The target was a DUF3375 family protein from Cyanophyceae.

Target sequence: MDHEKIKYELDTSPTLKLFRKGNAALILSFLYDQFKKTQRVSLSQIDLESRLGDYLEYLQDLEPNTYPQKPKDYLNEWCEDRLLRKTFDSNSDEPVFTLTPETEKAIAWLEDLQQKDEFVGTESRFLQTSINKLFKITGYRVTISQQAF

Starting nanobody, numbered sequentially along the chain: QVQLQESGGGLVQAGGSLRLSCTVSGRIPEFSIMGWFRQAAGKGREFVAAMRVRGNRTYHTDSVKGRFTISKDSAKNTMYLQMNSLKPEDTAVYYCAHDRSPFGPKSEEDYDNWGQGTQVTVSS

Backbone model:
């Protein structure tokens, strides 16, 4: 896979773009808990807005001005970014949300990385080095990639 | 592995006060939530109050706002529910609970550790 193919994926993949977002920690922590930890396939907009609102208020108490948007605005943004899919139940006007496959991939990759961090000893040191390189590429990627051009 | 033990329940006249305690054993994650729920006879378990372990944010169901106060004493590893101006409608088994995540302070289904409960009876 050559430089141009890699650049294309980094610029267009919702999965890779998620890791490059300044608020990736908010998005990944919230969506992981709401969908993967509880094994929920879909959640109503009312539930997600209430839970995200409680979480945002808490985070803002700890660090003011960190995440200033309203819950509904974040949910809409995540749909536009192809991280969530919004649909309607035939029996209700209440929208429901599901993870996109692209977000499922991001969360699965993080879960895999977390499991490897539980290793101890020399083998764990080798795995940690590989994980740190990947984190530098994904979490620091914009800066390193721009410098390489 | 968090273990929870409630105490302080009992019989009290309407208008009276009680203070429930929830003693916690084990390590509590700092971004977790502690809550109080109650179950009246023949009814489902309902949210009463919750607090975040880190910070000062608290939550109360509307029917107890101004009457119940949730607090903690970190030195004693204990959460409290101060219940004032008690009404017969407050009669229930009260449970303390712990949610390992920073999400869903009001939702019973998000709490994964529960105490055994303590009976509160408010006579008219």
């Amino acid at each position: 896979m050559d430089h141009e193919k890699i650049k294309y994926e980094l610029d267009t993949s919702p999965t890779l773009k998620l890791f490059r977002k300044g608020n990736a920690a908010l998005i990944l922590s919230f969506l992981y808990d709401q969908f993967k930890k509880t094994q929920r396939v879909s959640l109503s907009q009312i539930d997600l807005e209430s839970r995200l609102g409680d979480y945002l208020e808490y985070l803002q108490d700890l660090e003011p001005n960190t995440y200033p948007q309203k819950p509904k605005d974040y949910l809409n943004e995540w749909c536009e970014d192809r991280l969530l899919r919004k649909t309607f139940d035939s029996n209700s006007d209440e929208p429901v949300f599901t993870l996109t496959p692209e977000t499922e991939k991001a969360i699965a990759w993080l879960e895999d990385l977390q499991q490897k961090d539980e290793f101890v000893g020399t083998e764990s040191r080798f795995l940690q080095t590989s994980i740190n390189k990947l984190f530098k590429i994904t979490g620091y990627r914009v800066t390193i990639s721009q410098q390489a051009f | 592995q968090v273990q929870l033990q409630e105490s302080g329940g009992g019989l009290v006249q309407a208008g009276g006060s009680l203070r429930l305690s929830c003693t916690v054993s084990g390590r509590i994650p700092e971004f977790s939530i502690m809550g109080w729920f109650r179950q009246a006879a023949g009814k489902g378990r309902e949210f009463v109050a919750a607090m975040r372990v880190r910070g000062n944010r608290t939550y109360h169901t509307d029917s107890v706002k101004g009457r119940f106060t949730i607090s903690k004493d970190s030195a004693k590893n204990t959460m409290y529910l101060q219940m004032n101006s008690l009404k017969p409608e407050d009669t229930a088994v009260y449970y303390c609970a712990h949610d390992r995540s920073p999400f869903g302070p009001k939702s019973e289904e998000d709490y994964d550790n529960w105490g055994q409960g303590t009976q509160v009876t408010v006579s008219s």

All structures and binding effects described here were computed, and none was measured.

The first trial introduced F31I/R52Y/S107Y/E109D, and predicted affinity rose. In CDR1, I31 rested against target G139, whereas F31 had lain against target Y58 and L62. In CDR2, Y52 kept the contact with target Y58 but lost the arginine's hydrogen bond to the target D54 backbone. In CDR3, Y107 reached further than serine, lying along target S50 and R51 and hydrogen bonding to S50. The shorter D109 gave up salt bridges to target R40 and R51, while binder D112 gained one to target K37. No single replacement could be credited, and all four were carried forward as the parent.

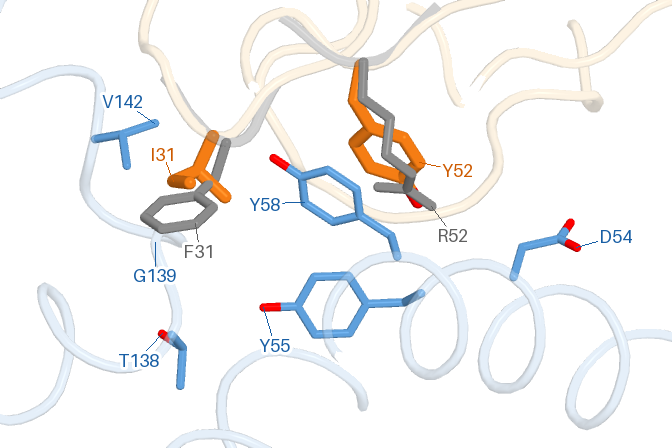
F31I and R52Y near target D54, Y58 and G139, with the old binder overlaid on the new pose; old side chains are gray, new ones orange and target residues blue. Throughout, dashed lines are the polar contacts of just the one model drawn; the description keeps to bonds found in a majority of the models.

With S101N in CDR3, the modelled interaction got weaker. Both side chains hydrogen bonded to target D33, and asparagine also pressed against it. Elsewhere, binder I31 lost target G139 and binder Y59 lost a hydrogen bond to the target D54 backbone. The larger side chain may have nudged the binder out of position, and the parent was kept.

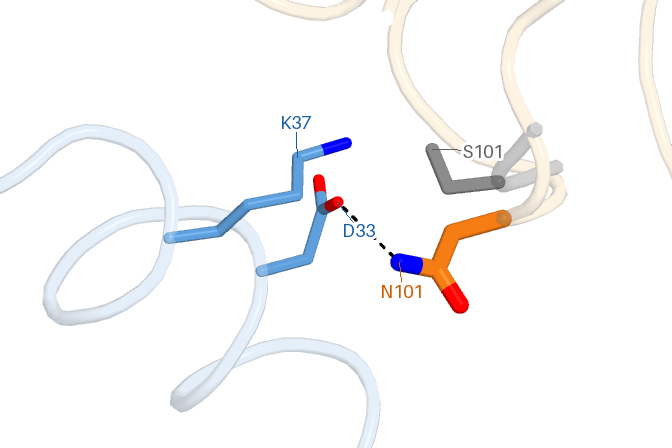
S101N beside target D33 and K37.

R57T, in CDR2, was inferior by the score. The arginine had formed salt bridges with target E57 and D61 and lain against E57 and Y58. Threonine kept the Y58 contact and hydrogen bonded to D61, but no longer reached E57. A short, neutral side chain appeared to be a poor substitute for a long, positive one at this acidic patch.

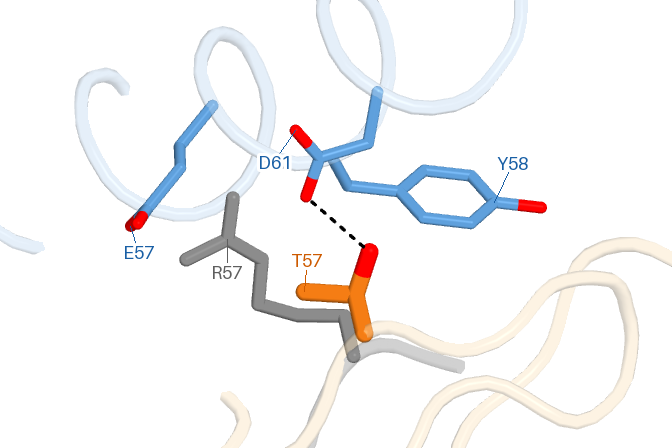
R57T with target E57, Y58 and D61.

Predicted affinity fell with Y52F. Either ring lay against target Y58, so the contacts did not explain the cost of removing the hydroxyl. The parent retained Y52.

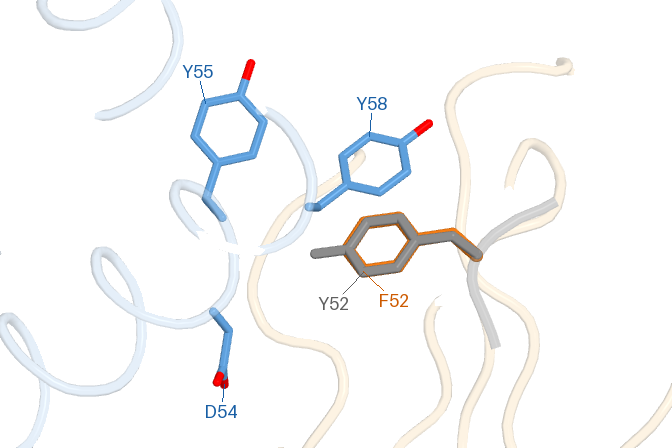
Y52F with target D54, Y55 and Y58.

The CDR3 replacement D110N left predicted affinity essentially unchanged. The aspartate had formed salt bridges with target R40 and R51, but also sat close to the like charge of target D33. Asparagine exchanged these for hydrogen bonds to target Q34 and R51 and a backbone hydrogen bond to target K37. The gains and losses may have cancelled, and the replacement was not adopted.

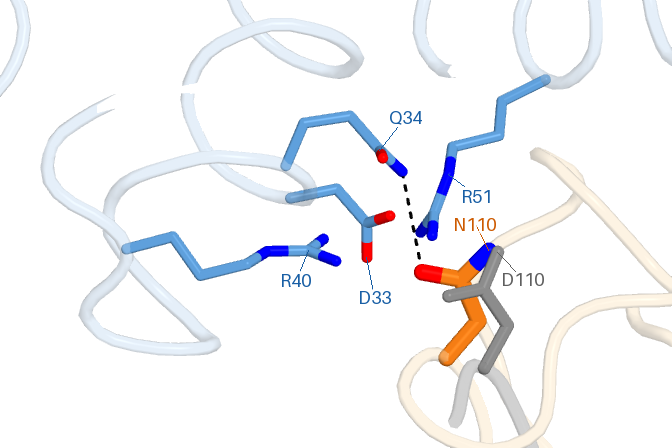
D110N among target D33, Q34, R40 and R51.

K106P was far inferior by the score, and the binder could no longer be placed reliably on the target. The lysine had formed a salt bridge with target D54. Proline lacks that charge and also restricts the backbone, so lost pairing, a distorted CDR3 or both could have been responsible.

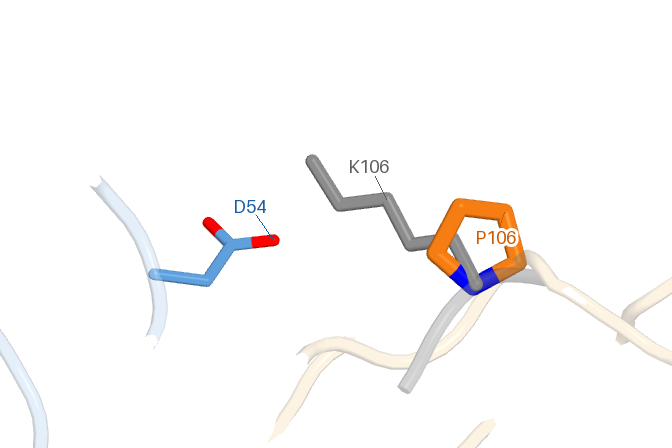
K106P beside target D54.

The next trial combined R57L/S101K/F103S/K106R, and the modelled interaction weakened. The binder shifted on the target. L57 stayed against target E57, Y58 and D61 but could not form salt bridges, and K101 turned from target D33 to K37. S103 hydrogen bonded to target D33 and Q34 in place of the ring's contacts with target S29, F30, D33 and Y55. R106 preserved the salt bridge to target D54. Lost charge at binder position 57 and lost hydrophobic bulk at 103 were plausible causes, though this trial could not separate them.

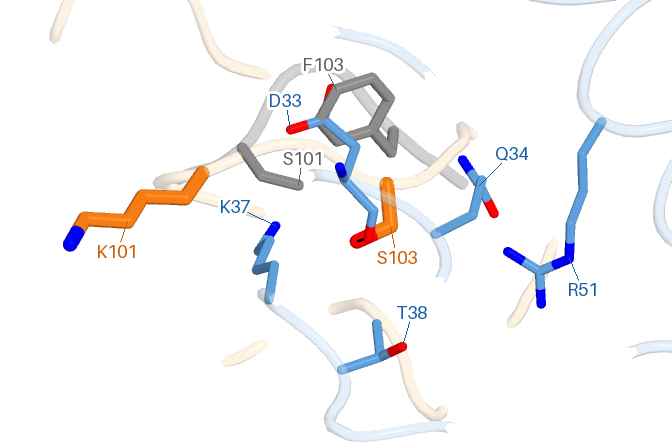
F103S and S101K near target D33, Q34 and K37, with the old binder overlaid on the new pose.

Predicted affinity fell sharply with G104F, which yielded no dependable model of the complex. The glycine had only grazed target R51. This part of CDR3 probably lacked room for a ring, or needed a backbone shape that glycine adopts more easily than other residues.

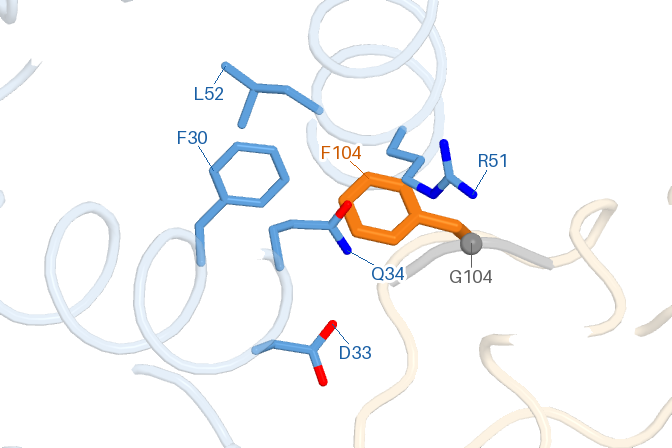
G104F overlaid on the earlier design's pose, near target F30, D33, Q34 and R51.

V53I, in CDR2, made no appreciable difference to the score. Valine had touched F149 at the end of the target chain, whereas isoleucine had no persistent partner. That contact seemed to contribute little, and the parent stayed as it was.

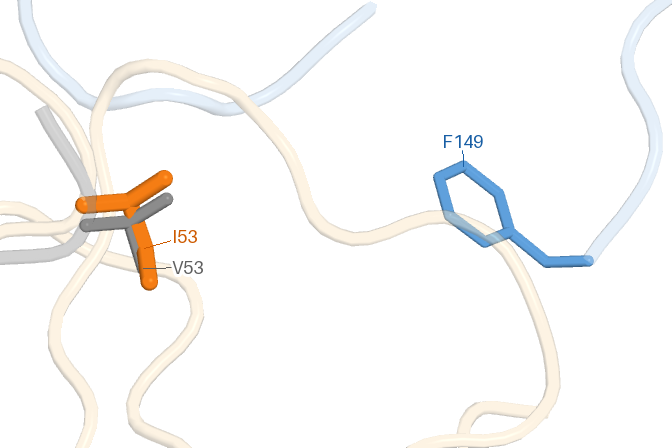
V53I and target F149.

With R100L/S101Y/K106N/Y107R, the modelled interaction got much weaker and the binder's placement became uncertain. In the parent, R100 had no lasting target contact, but S101 hydrogen bonded to target D33, K106 paired with target D54, and Y107 engaged target S50 and R51. The replacements put a ring in place of a small serine, removed a complementary charge and introduced an arginine where it could face target R51. Any of these might have disrupted the interface.

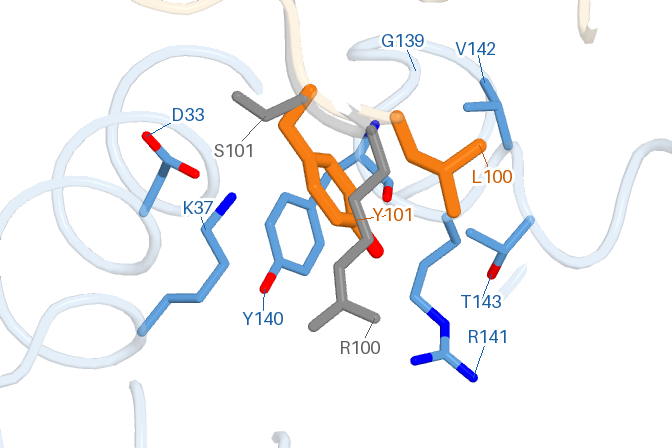
S101Y and R100L overlaid on the earlier design's pose, near target D33, K37 and Y140.

R27Q/E30T/Y52F/G104Y also lowered predicted affinity greatly, leaving no trustworthy binding geometry. In CDR1, R27 had merely brushed target Q146 and Q147, and E30 had no regular partner. Y52F had already been unfavorable alone. By analogy with G104F, the ring at binder position 104 was a likely contributor, although its effect was not isolated.

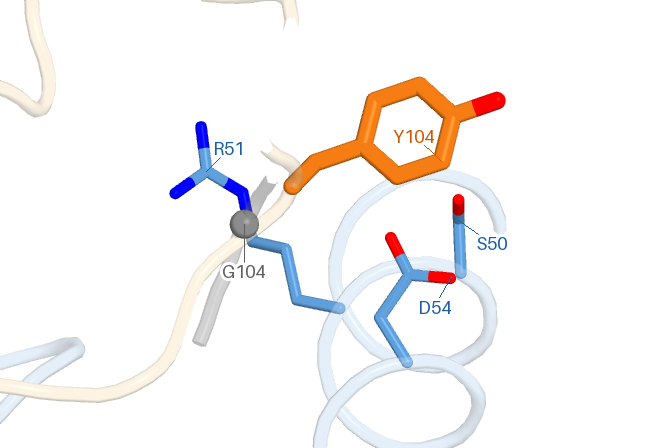
G104Y near target S50, R51 and D54.

The combination E30L/I31T/G55I/P102L was inferior to the parent by the score, and the binder moved on the target. Neither L30 nor T31 held a target contact, whereas I31 had touched target G139. I55 reached target Y58, D61 and L62, well beyond the glycine's faint contact with L62, and L102 added target Y58 to the proline's contact with target Y55. However, binder D99 lost its salt bridge to target K37. The added hydrophobic contact apparently did not offset the rearrangement.

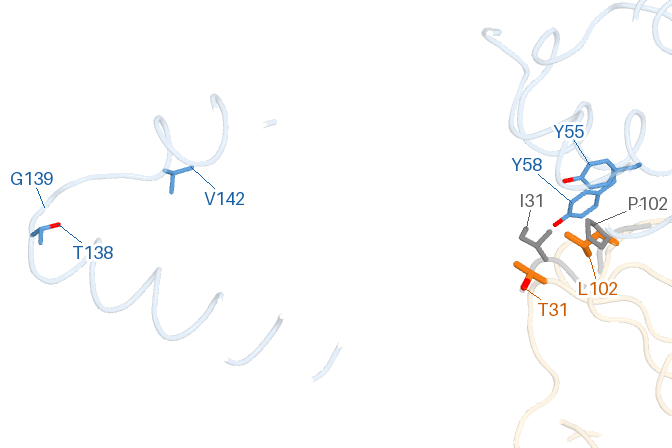
I31T and P102L with target Y55, Y58 and G139.

Predicted affinity rose with D110T, which was carried into the parent. Threonine gave up the salt bridges to target R40 and R51, removed the like charge near target D33 and made a backbone hydrogen bond to target K37. Binder D109 and D112 gained contacts with target T38 and K37, respectively, and D109 now paired with R40 and R51. Charge relief alone was an insufficient explanation, because D110N had offered it without benefit. The compact, branched threonine may have let its neighbors settle more favorably.

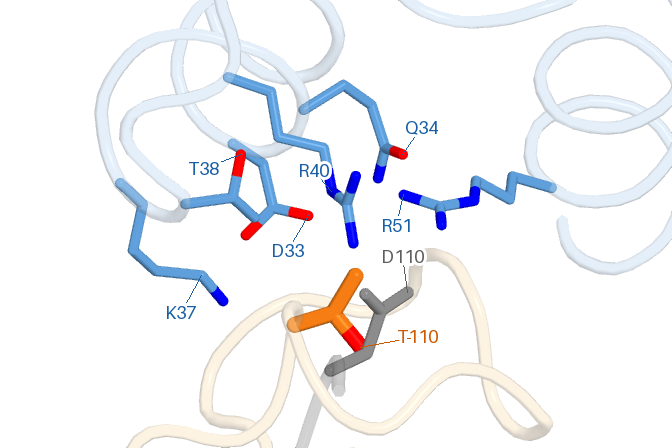
D110T among target D33, K37, T38, R40 and R51.

The modelled interaction held steady with R54K in CDR2. Lysine kept the backbone hydrogen bond to target Y58 and lost the arginine's contact with target L62, which suggested that this side-chain contact mattered little. The parent kept R54.

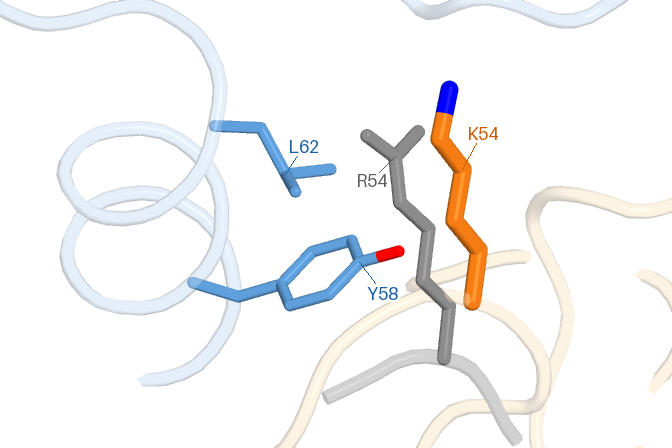
R54K with target Y58 and L62.

R27S/F103I/P105Q/D109Q produced a large fall in predicted affinity and a shifted binding position. S27 lost the arginine's contact with target Q146. I103 retained target F30, D33 and Y55 but not L26 or S29. Q105 lost the proline's contact with target D54, and Q109 lost the salt bridges to target R40 and R51. Binder K106 and Y107 also let go of target D54 and S50, respectively, suggesting that this stretch of CDR3 had loosened as a whole.

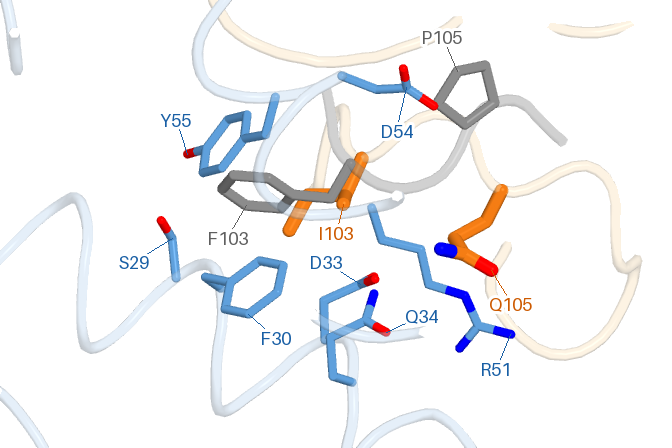
F103I and P105Q near target F30, D33, D54 and Y55.

F103I alone strengthened the modelled interaction and was retained. Isoleucine again lay against target F30, D33 and Y55, giving up the ring's contacts with L26 and S29. Binder R100 gained contact with target K37 and binder P102 with target Y58, although binder R54 lost its hold on target Y58 and L62. A smaller hydrophobic side chain may have seated the loop better. The result pointed to the other replacements, or their combination with I103, as the cause of the preceding loss.

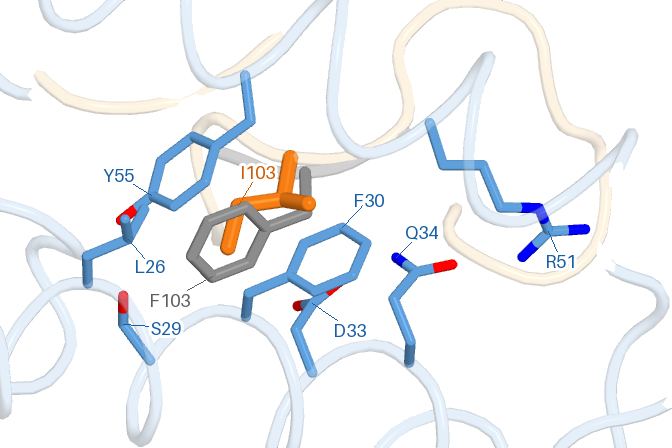
F103I with target L26, S29, F30, D33 and Y55.

This last variant was the best overall. It carried F31I/R52Y/F103I/S107Y/E109D/D110T, was far superior to the starting nanobody by the score, and had a confidently predicted interface.

Final sequence: QVQLQESGGGLVQAGGSLRLSCTVSGRIPEISIMGWFRQAAGKGREFVAAMYVRGNRTYHTDSVKGRFTISKDSAKNTMYLQMNSLKPEDTAVYYCAHDRSPIGPKYEDTYDNWGQGTQVTVSS

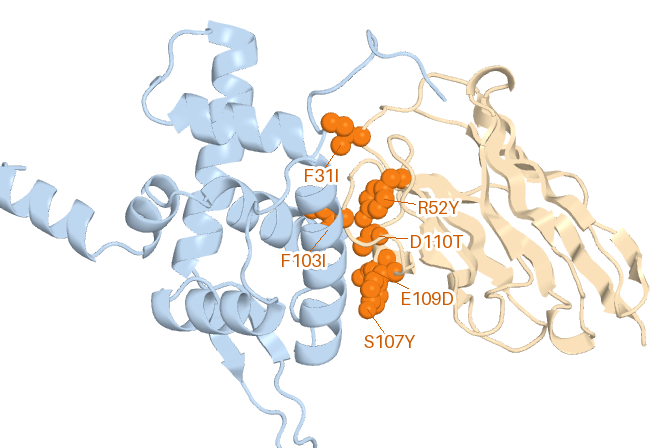
The final complex, with the target in pale blue, the binder in pale orange and side chains that differ from the start as orange spheres.

Overall, the predictions favored a binder that gripped the target's helices mainly through CDR3, supported by CDR2. Binder position 103 favored a hydrophobic side chain against target F30 and Y55, with isoleucine preferred to phenylalanine. Position 52 favored tyrosine against target Y58, position 101 a small hydrogen-bonding serine at target D33, and position 110 threonine beside target K37. Positive side chains suited the acidic surface, with binder R57 at target E57 and D61 and binder K106 at target D54. Binder D109 complemented target R40 and R51, and binder I31, P102, P105 and Y107 supplied further contact, although none of these was tested alone.

The predictions argued against a ring in place of binder G104, proline at 106, larger side chains at 101, loss of the charge at 57 and loss of the hydroxyl at 52. Conservative replacements at binder positions 53 and 54 brought no predicted benefit.